Researcher: The target is a bacterial chemoreceptor zinc-binding domain-containing protein, with this sequence: MNDSEKKEKINAAISAHFAWFGRIKNAIATGKSEFNPDVVKADSKCEFGQWIYSDMRGMCPNEKVFQDIRTTHAEFHKLASEALSMALSGQQAAATNEIAPSGKLTILSGKLVLLLRQL

The starting design is a 91-residue minibinder: QLSPERRAEIFASFVDLLARISEHWERFSREERDLFAAFAEIVAIAQLNPELGLRRLRRNFSEEDFEAIKRIAERVGLDPDRFERAFRALQ

Backbone model:
Amino acid sequence: MNDSEKKEKINAAISAHFAWFGRIKNAIATGKSEFNPDVVKADSKCEFGQWIYSDMRGMCPNEKVFQDIRTTHAEFHKLASEALSMALSGQQAAATNEIAPSGKLTILSGKLVLLLRQL
Amino acid sequence: QLSPERRAEIFASFVDLLARISEHWERFSREERDLFAAFAEIVAIAQLNPELGLRRLRRNFSEEDFEAIKRIAERVGLDPDRFERAFRALQ
């Protein structure tokens, strides 16, 4: 993979993770979502997750960077699934707290973006 | 003077902007995607360290960069004046 292709995949991953804030916010507002929390929980199904579990390991400067990306991304999916589930079950305040400033999902989003700079 | 709470509200609004723009990712040029990623990095830094995020915004995000973000927002149906007001509040 050349540097241009890598940059494009990193940029797409950043975009995809910010999209979850909009999806969760919409679920909070409407009580509905086209996304199934059980499917969202799986970190291997999205395009970035497929990259993590295919050839990303050999592209990282060391094993720690790879594991930090993998585990942060997995935790992001876990928390996104939980926030979505809260929104769909009438727990709108709890879901809002996850995506608020200093919320758990918001912090993980920042960590993941900074980790992606190391690729 | 900008309170910590007001600063957090403004950076939260930029998360909303990025979320809305990301829904239209397939429609953007490489240059627009690069600009999106640069802005997203600043917003992400601000989630962890708001003072550092603000310094990075002021140092690394030019007036021309902001005008380009406004054009992207307008093209996807977002209100560019809302983003202008938020950006100016951080200056």
């Amino acid at each position: 993979m050349n540097d241009s292709e890598k940059k494009e995949k990193i940029n797409a991953a950043i975009s995809a993770h910010f999209a979850w804030f909009g999806r969760i916010k919409n679920a909070i507002a409407t009580g509905k979502s086209e996304f199934n929390p059980d499917v969202v929980k799986a970190d291997s199904k999205c395009e970035f997750g497929q990259w993590i579990y295919s050839d990303m390991r050999g592209m990282c400067p060391n094993e720690k960077v790879f594991q930090d990306i993998r585990t942060t991304h997995a935790e992001f999916h876990k928390l996104a699934s939980e926030a979505l589930s809260m929104a769909l079950s009438g727990q709108q305040a709890a879901a809002t707290n996850e995506i608020a400033p200093s919320g758990k999902l918001t912090i993980l989003s920042g960590k993941l973006v900074l980790l992606l700079r190391q690729l | 003077q900008l309170s910590p709470e007001r600063r957090a509200e403004i950076f939260a609004s930029f998360v909303d902007l990025l979320a809305r723009i990301s829904e239209h990712w397939e429609r953007f040029s490489r240059e627009e995607r690069d600009l999106f990623a640069a802005f997203a990095e600043i917003v992400a830094i601000a989630q962890l360290n708001p003072e550092l995020g603000l310094r990075r915004l002021r140092r690394n995000f030019s007036e021309e960069d902001f005008e380009a973000i406004k054009r992207i927002a307008e093209r996807v149906g977002l209100d560019p004046d809302r983003f202008e007001r938020a950006f100016r509040a951080l200056q």

What does the site look like?

Modeller: It is mostly helical. One target helix presents Lys7, Asn11, Ser15, Phe18, Ala19, Phe21 and Lys25. Another presents Thr106, Gly110, Val113, Leu114 and Arg117, with Pro101 in a nearby loop. The binder docks through its first two helices. Every structure and binding outcome here is computed rather than measured. Each trial makes substitutions in the binder and is compared with the parent, the best design so far.

Researcher: Would Asp34 to Gln with Ala44 to Asn make a stronger or a weaker candidate?

Modeller: Far weaker, the prediction says. In the parent's second helix, Asp34 forms a salt bridge with target Lys7 and a hydrogen bond with target Asn11, while Ala44 rests against target Val113. The variant has no reliable docked pose. Losing the charge or putting an amide on a greasy surface could each be responsible.

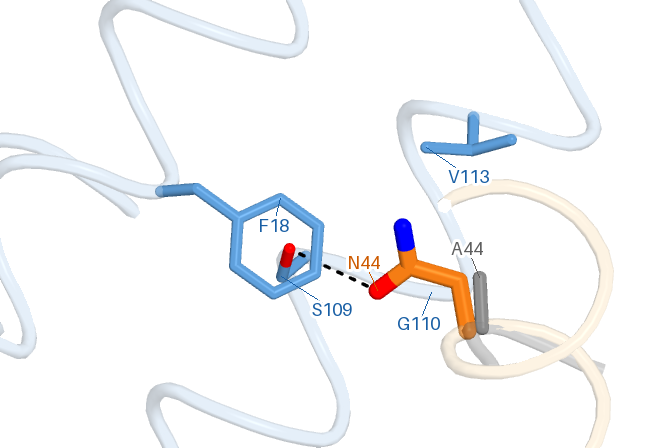
Ala44 to Asn near target Phe18, Gly110 and Val113, with the old side chain gray, the new one orange and target residues blue. Here and below, any dashes link polar atoms that lie close in one sampled model; the discussion ignores those that don't recur across predictions.

Researcher: I'm deciding whether to order Val15 to Asp. Does it bind better or worse than the parent?

Modeller: Much worse, as modelled. Val15, in the first helix, sits against target Phe18 and Phe21, and with Asp the complex cannot be placed with confidence. Burying a carboxylate against aromatic rings probably costs too much lost hydration.

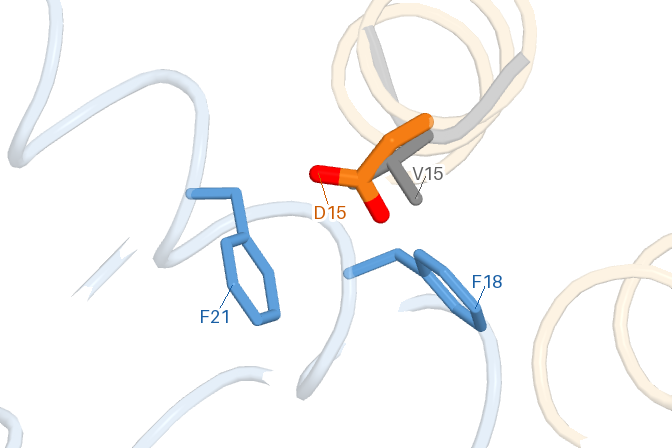
Val15 to Asp, laid onto the parent's pose, beside target Phe18 and Phe21.

Researcher: Does binding get worse or better with Phe36 to Met?

Modeller: Worse, by the prediction. Phe36 reaches from the second helix to target Ser15, whereas Met makes no consistent contact. A flexible chain may be a poor replacement for a broad, rigid ring.

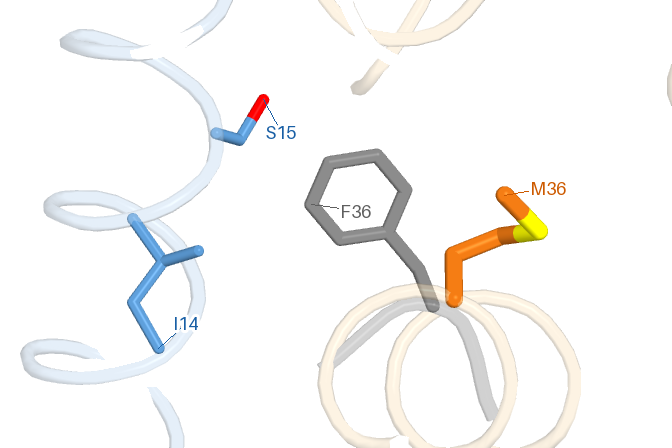
Phe36 to Met near target Ile14 and Ser15.

Researcher: Before I put Arg56 to Ile on the order sheet, does it hurt binding?

Modeller: Yes, predicted binding suffers badly. Arg56, in the third helix, lies near target Arg117, so removing a like charge might have looked helpful. Ile makes no lasting contact, and elsewhere binder Ser22 loses its packing on target Ala19 and binder Arg33 its salt bridge to target Glu8. The local contacts don't explain this.

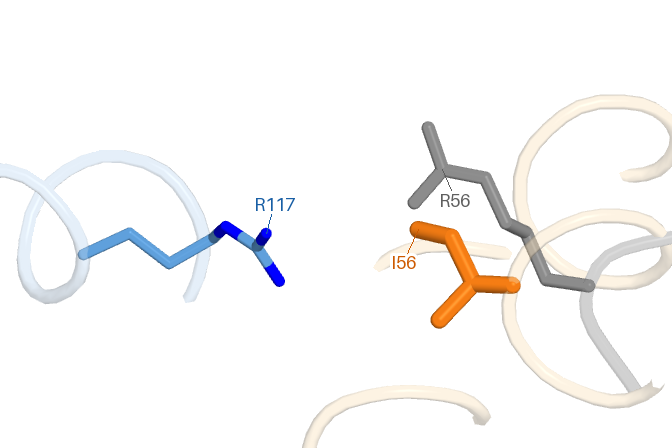
Arg56 to Ile near target Arg117.

Researcher: Does Val15 to Ile cost us anything?

Modeller: No, it brings a large predicted gain and becomes the parent. Ile meets the same target rings as Val, Phe18 and Phe21. Its extra carbon presumably fills the space against them better while keeping the contact nonpolar.

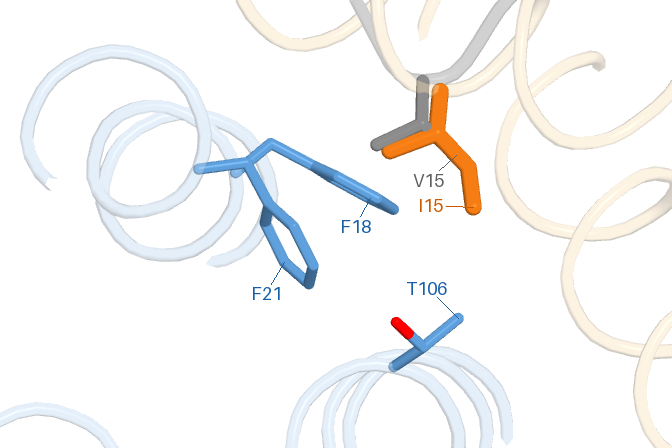
Val15 to Ile beside target Phe18, Phe21 and Thr106.

Researcher: Is Ala8 to Asp with Ala44 to Phe a stronger or a weaker candidate?

Modeller: Much weaker, the model suggests. Binder position 8 has no steady contact either way. Ala44 fits against target Gly110, Val113 and Leu114, while Phe keeps Val113 and reaches to target Ile14, Phe18, Phe21 and Ser109. Binder Ser22 loses its hold on target Ala19, and binder Phe36 on target Ile14. The ring may wedge the surfaces apart, though Asp8 could contribute.

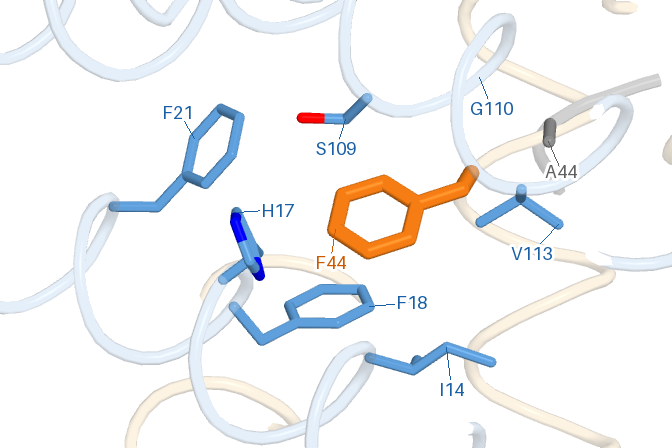
Ala44 to Phe among target Ile14, Phe18, Phe21, Ser109 and Val113.

Researcher: If I order Ser22 to Ala, does it bind better or worse?

Modeller: Neither; it is predicted to be about the same, so Ser stays. This first-helix serine hydrogen-bonds to the backbone of target Ser15 and Ala19. Ala gives up those bonds but still packs against both residues, and binder Leu48 gains contact with target Leu114. The hydroxyl seems dispensable.

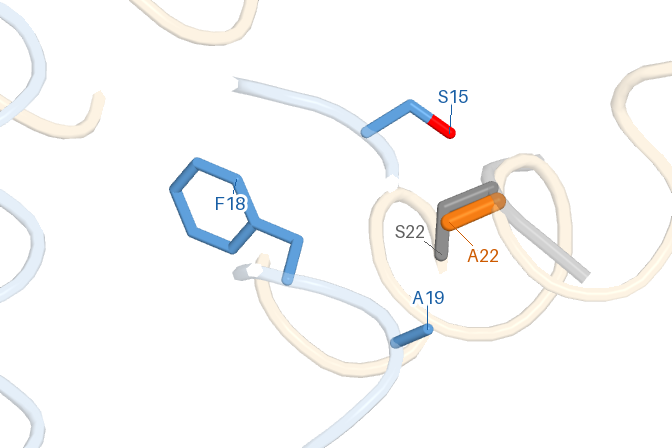
Ser22 to Ala facing target Ser15, Phe18 and Ala19.

Researcher: Which way does binding go with Phe36 to Ile?

Modeller: Down, in the prediction. Phe36 covers target Ile14 and Ser15 in this parent, and Ile holds neither. Binder Val43 and Ala44 pick up target Phe18, but Ala44 loses target Gly110. With Met also falling short, hydrophobicity alone seems insufficient here.

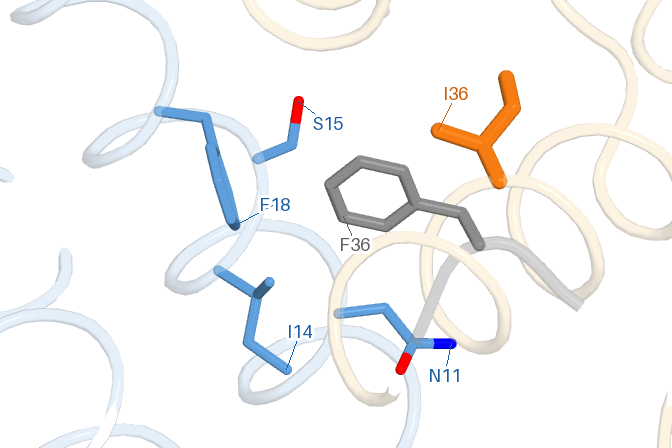
Phe36 to Ile near target Asn11, Ile14, Ser15 and Phe18.

Researcher: Does Ile15 to Tyr hurt binding?

Modeller: No, it is computed to be essentially neutral, and Ile stays. Tyr keeps target Phe18 and trades Phe21 for target Pro101 and Thr106. The position apparently accepts different shapes, provided they offer ample nonpolar surface.

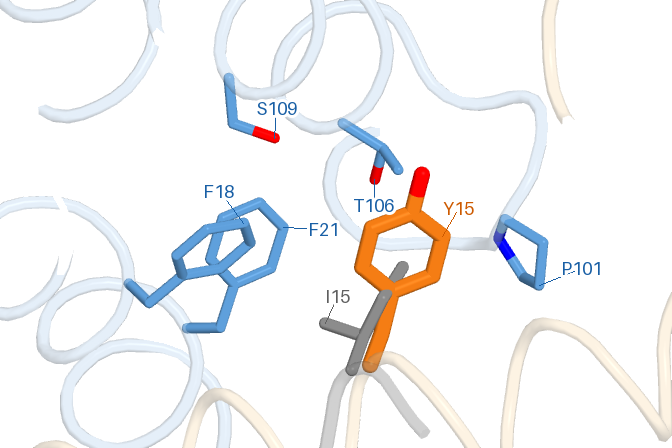
Ile15 to Tyr among target Phe18, Phe21, Pro101 and Thr106.

Researcher: Do Glu23 to Lys and Leu48 to Ala together cost us anything?

Modeller: Yes, a great deal of predicted binding. Glu23 only grazes target Gly22, and Lys only grazes target Ala19. Leu48 brushes target Leu114, a contact Ala cannot keep, and binder Ile15 loses target Phe18. Reversing a charge near target Arg23 and Lys25 or removing nonpolar bulk might matter, but the two cannot be separated.

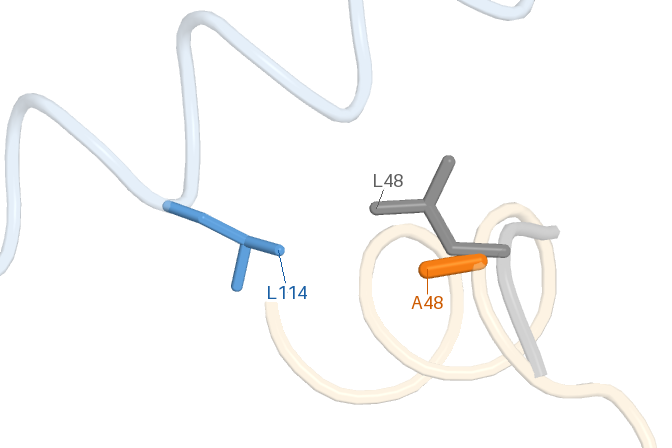
Leu48 to Ala near target Leu114.

Researcher: Would Ser22 to Gly be stronger or weaker?

Modeller: Stronger, as modelled, and it becomes the parent. Gly gives up the hydrogen bonds and only skims target Ser15 and Ala19. Binder Glu23 now packs against target Ala19, and binder Gln47 bonds to the backbone of target Pro101, although some contacts with target Phe18 and Asn11 go. Since Ala was neutral, removing the side chain entirely may be what lets the helices settle differently.

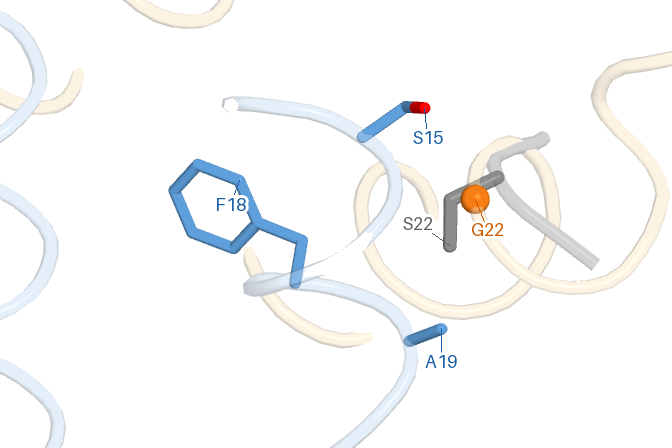
Ser22 to Gly facing target Ser15, Phe18 and Ala19.

Researcher: I'm considering Phe36 to Ala with Leu48 to Asn. Better or worse than the parent?

Modeller: Far worse, according to the prediction. Ala36 loses the ring's contacts with target Ile14 and Ser15, while Asn48, like Leu, just brushes target Leu114. Regained contacts with target Asn11 don't compensate. This fits the other Phe36 replacements, though Asn48 may share the blame.

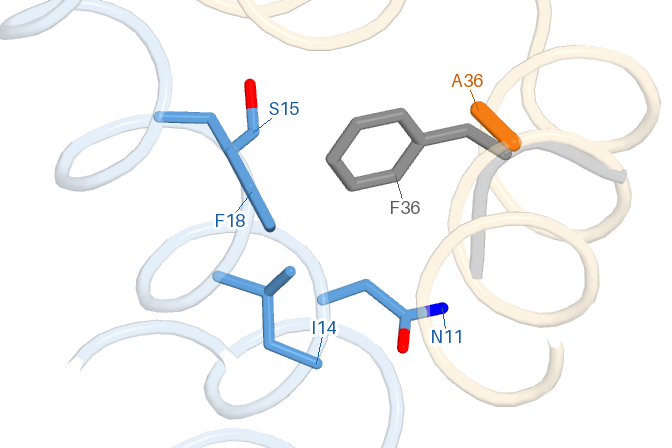
Phe36 to Ala near target Asn11, Ile14, Ser15 and Phe18.

Researcher: Does binding get worse or better with Ala12 to Ile plus Leu18 to Glu?

Modeller: It is expected to get much worse. Both lie in the first helix and keep their partners, position 12 against target Pro101 and position 18 against target Phe18. Binder Gln47 loses its bond to Pro101. A charge against the aromatic ring is a plausible cause, but so is crowding by Ile.

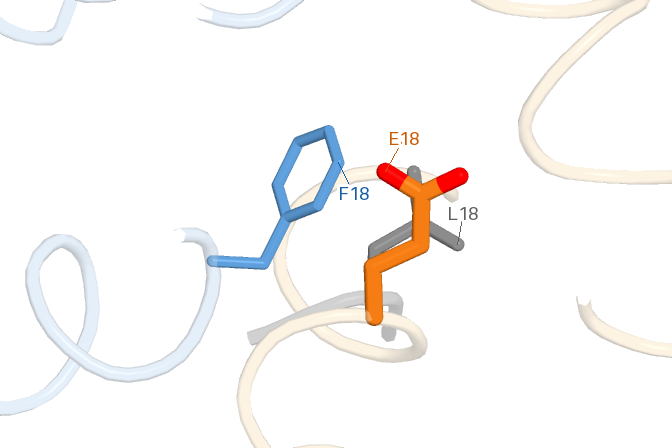
Leu18 to Glu beside target Phe18.

Researcher: Before I list Ala38 to Asp with Phe66 to Gln, does the pair hurt binding?

Modeller: No, it helps in the prediction, and both are carried into the new parent. Ala38, in the second helix, has no steady partner, whereas Asp forms a salt bridge with target Arg117. Binder Asp34 also regains its hydrogen bond to target Asn11. Position 66, in the fourth helix, makes no consistent target contact either way. The salt bridge is the natural explanation, but neither substitution is tested alone.

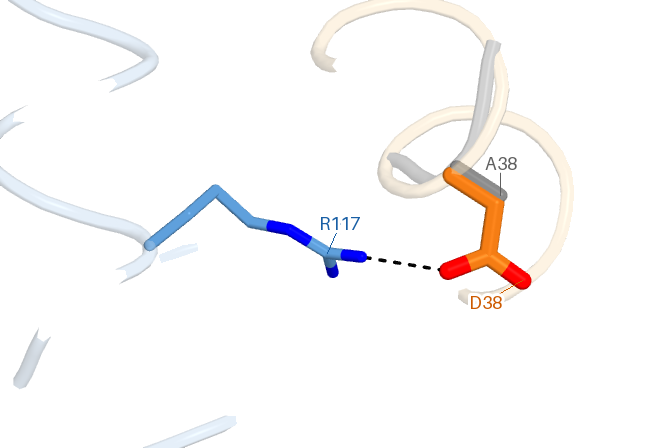
Ala38 to Asp beside target Arg117.

Researcher: Does Gln47 to His cost us anything?

Modeller: No, predicted binding holds, and the parent is unchanged. At this end of the second helix, both side chains bond to the backbone of target Pro101 and lie against target Thr106 and Ile107. Either can donate a hydrogen bond, which probably makes them interchangeable.

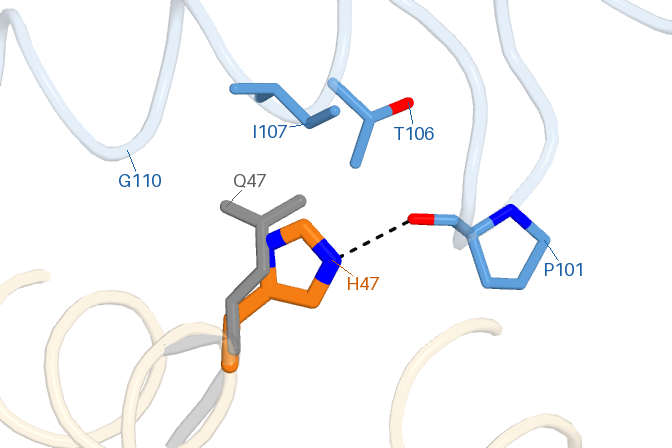
Gln47 to His near target Pro101, Thr106 and Ile107.

Researcher: Is Phe11 to Leu a stronger or a weaker candidate?

Modeller: Neither; it is modelled as equivalent, so Phe stays. Phe11, in the first helix, touches target Pro101 and Thr106, and Leu keeps only Pro101. Binder Ala12 gains packing on that proline, while binder Gln47 loses target Ile107. A smaller hydrophobic group seems adequate here.

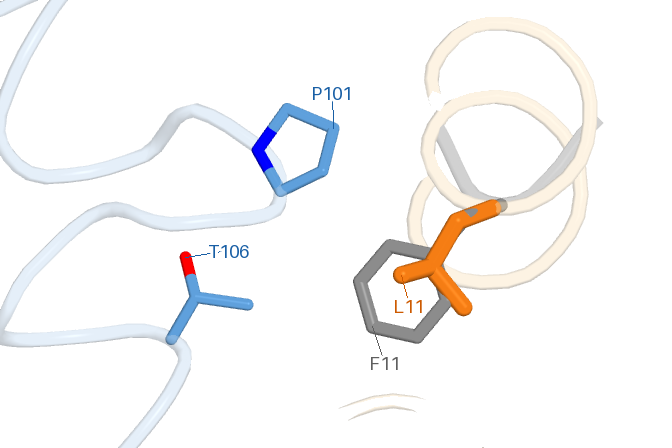
Phe11 to Leu near target Pro101 and Thr106.

Researcher: Would Ala19 to Leu bind better or worse if I ordered it?

Modeller: Far worse, the model says. Binder Ala19 lightly touches target Phe18, Ala19, Phe21 and Gly22. Leu packs against both rings, but binder Phe11 loses target Pro101 and Thr106, and binder Ile15 loses target Phe21. The added bulk probably props the first helix away from the target.

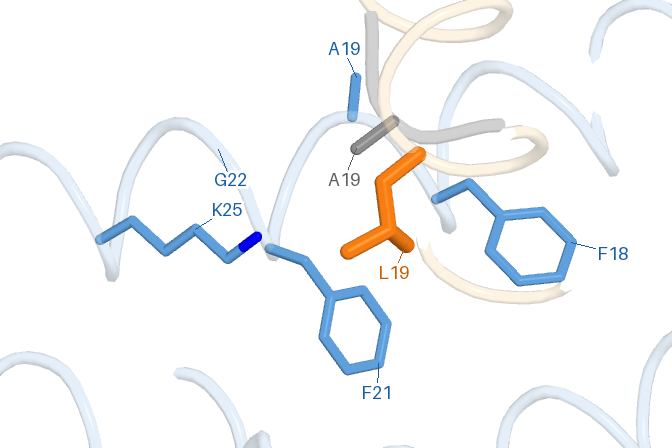
Ala19 to Leu among target Phe18, Ala19, Phe21, Gly22 and Lys25.

Researcher: Does binding get worse or better with Leu18 to Met?

Modeller: Most likely neither, going by the prediction, and Leu stays. Both lie against target Phe18, and binder Ala8 gains a contact with target Pro101. Similar size and greasiness seem to be enough.

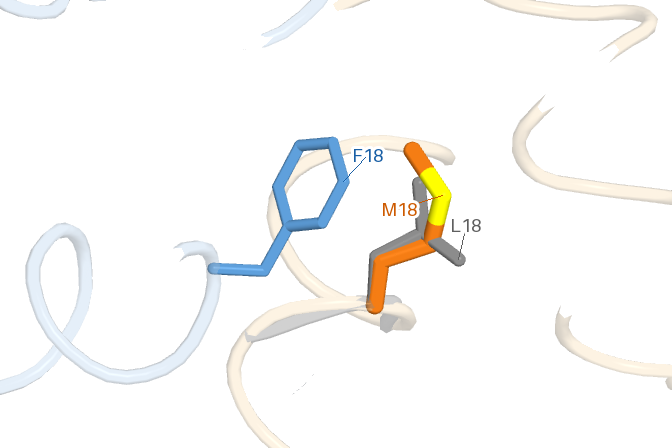
Leu18 to Met beside target Phe18.

Researcher: Does Ala12 to Ser hurt binding?

Modeller: No, the computed effect is essentially neutral, and Ala stays. Both only graze target Pro101, so a small hydroxyl probably has little to disturb.

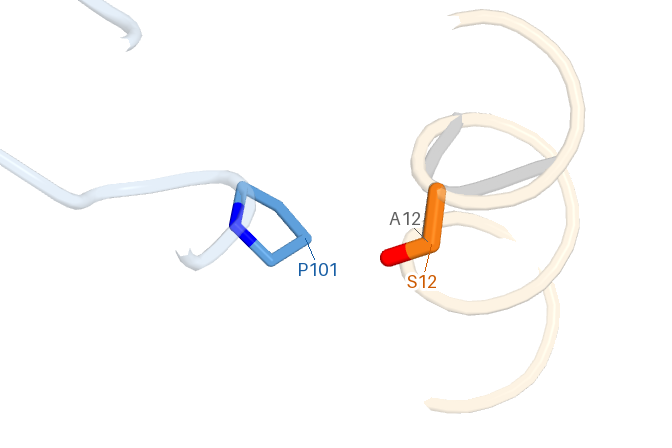
Ala12 to Ser near target Pro101.

Researcher: Which design comes out best overall?

Modeller: The one carrying Val15 to Ile, Ser22 to Gly, Ala38 to Asp and Phe66 to Gln. It is predicted to bind far better than the start, with a confidently modelled interface. Its sequence is: QLSPERRAEIFASFIDLLARIGEHWERFSREERDLFADFAEIVAIAQLNPELGLRRLRRNFSEEDQEAIKRIAERVGLDPDRFERAFRALQ

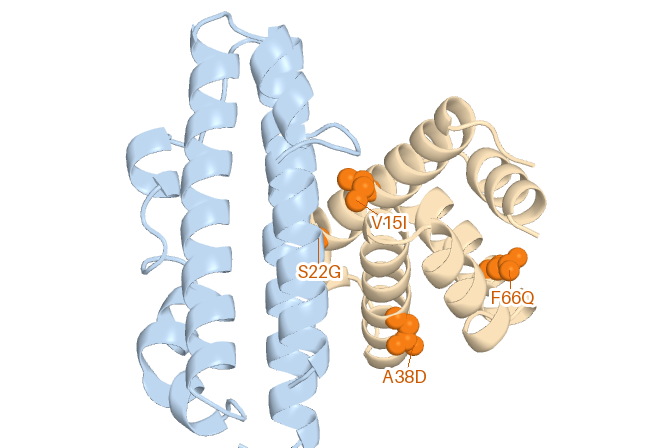
The whole final complex, with the target pale blue, the binder pale orange and side chains that differ from the start as orange spheres.

Researcher: So what does this target want from a binder?

Modeller: The predictions favor nonpolar side chains against target Phe18 and Phe21: Ile at binder position 15, where Tyr also serves, and Leu or Met at 18. They favor Phe at binder 36, over target Ile14 and Ser15. Close approaches suit small residues, with Ala at binder 19, Gly at 22 and, on evidence from paired substitutions only, Ala at 44.

Near target Pro101 there is more freedom: binder 11 takes Phe or Leu, 12 takes Ala or Ser, and 47 takes Gln or His. Around this core, the best model pairs binder acids with target bases: Asp16 with Lys25, Asp34 with Lys7, and Asp38 and Glu41 with Arg117. Binder Trp25 covers target Asn11, Ala12 and Ser15, though it is never varied.

The predictions argue against charge on the aromatic patch, bulk where the helices come close, and replacing binder Phe36. They also favor keeping binder Arg56 over Ile, despite the like charge nearby.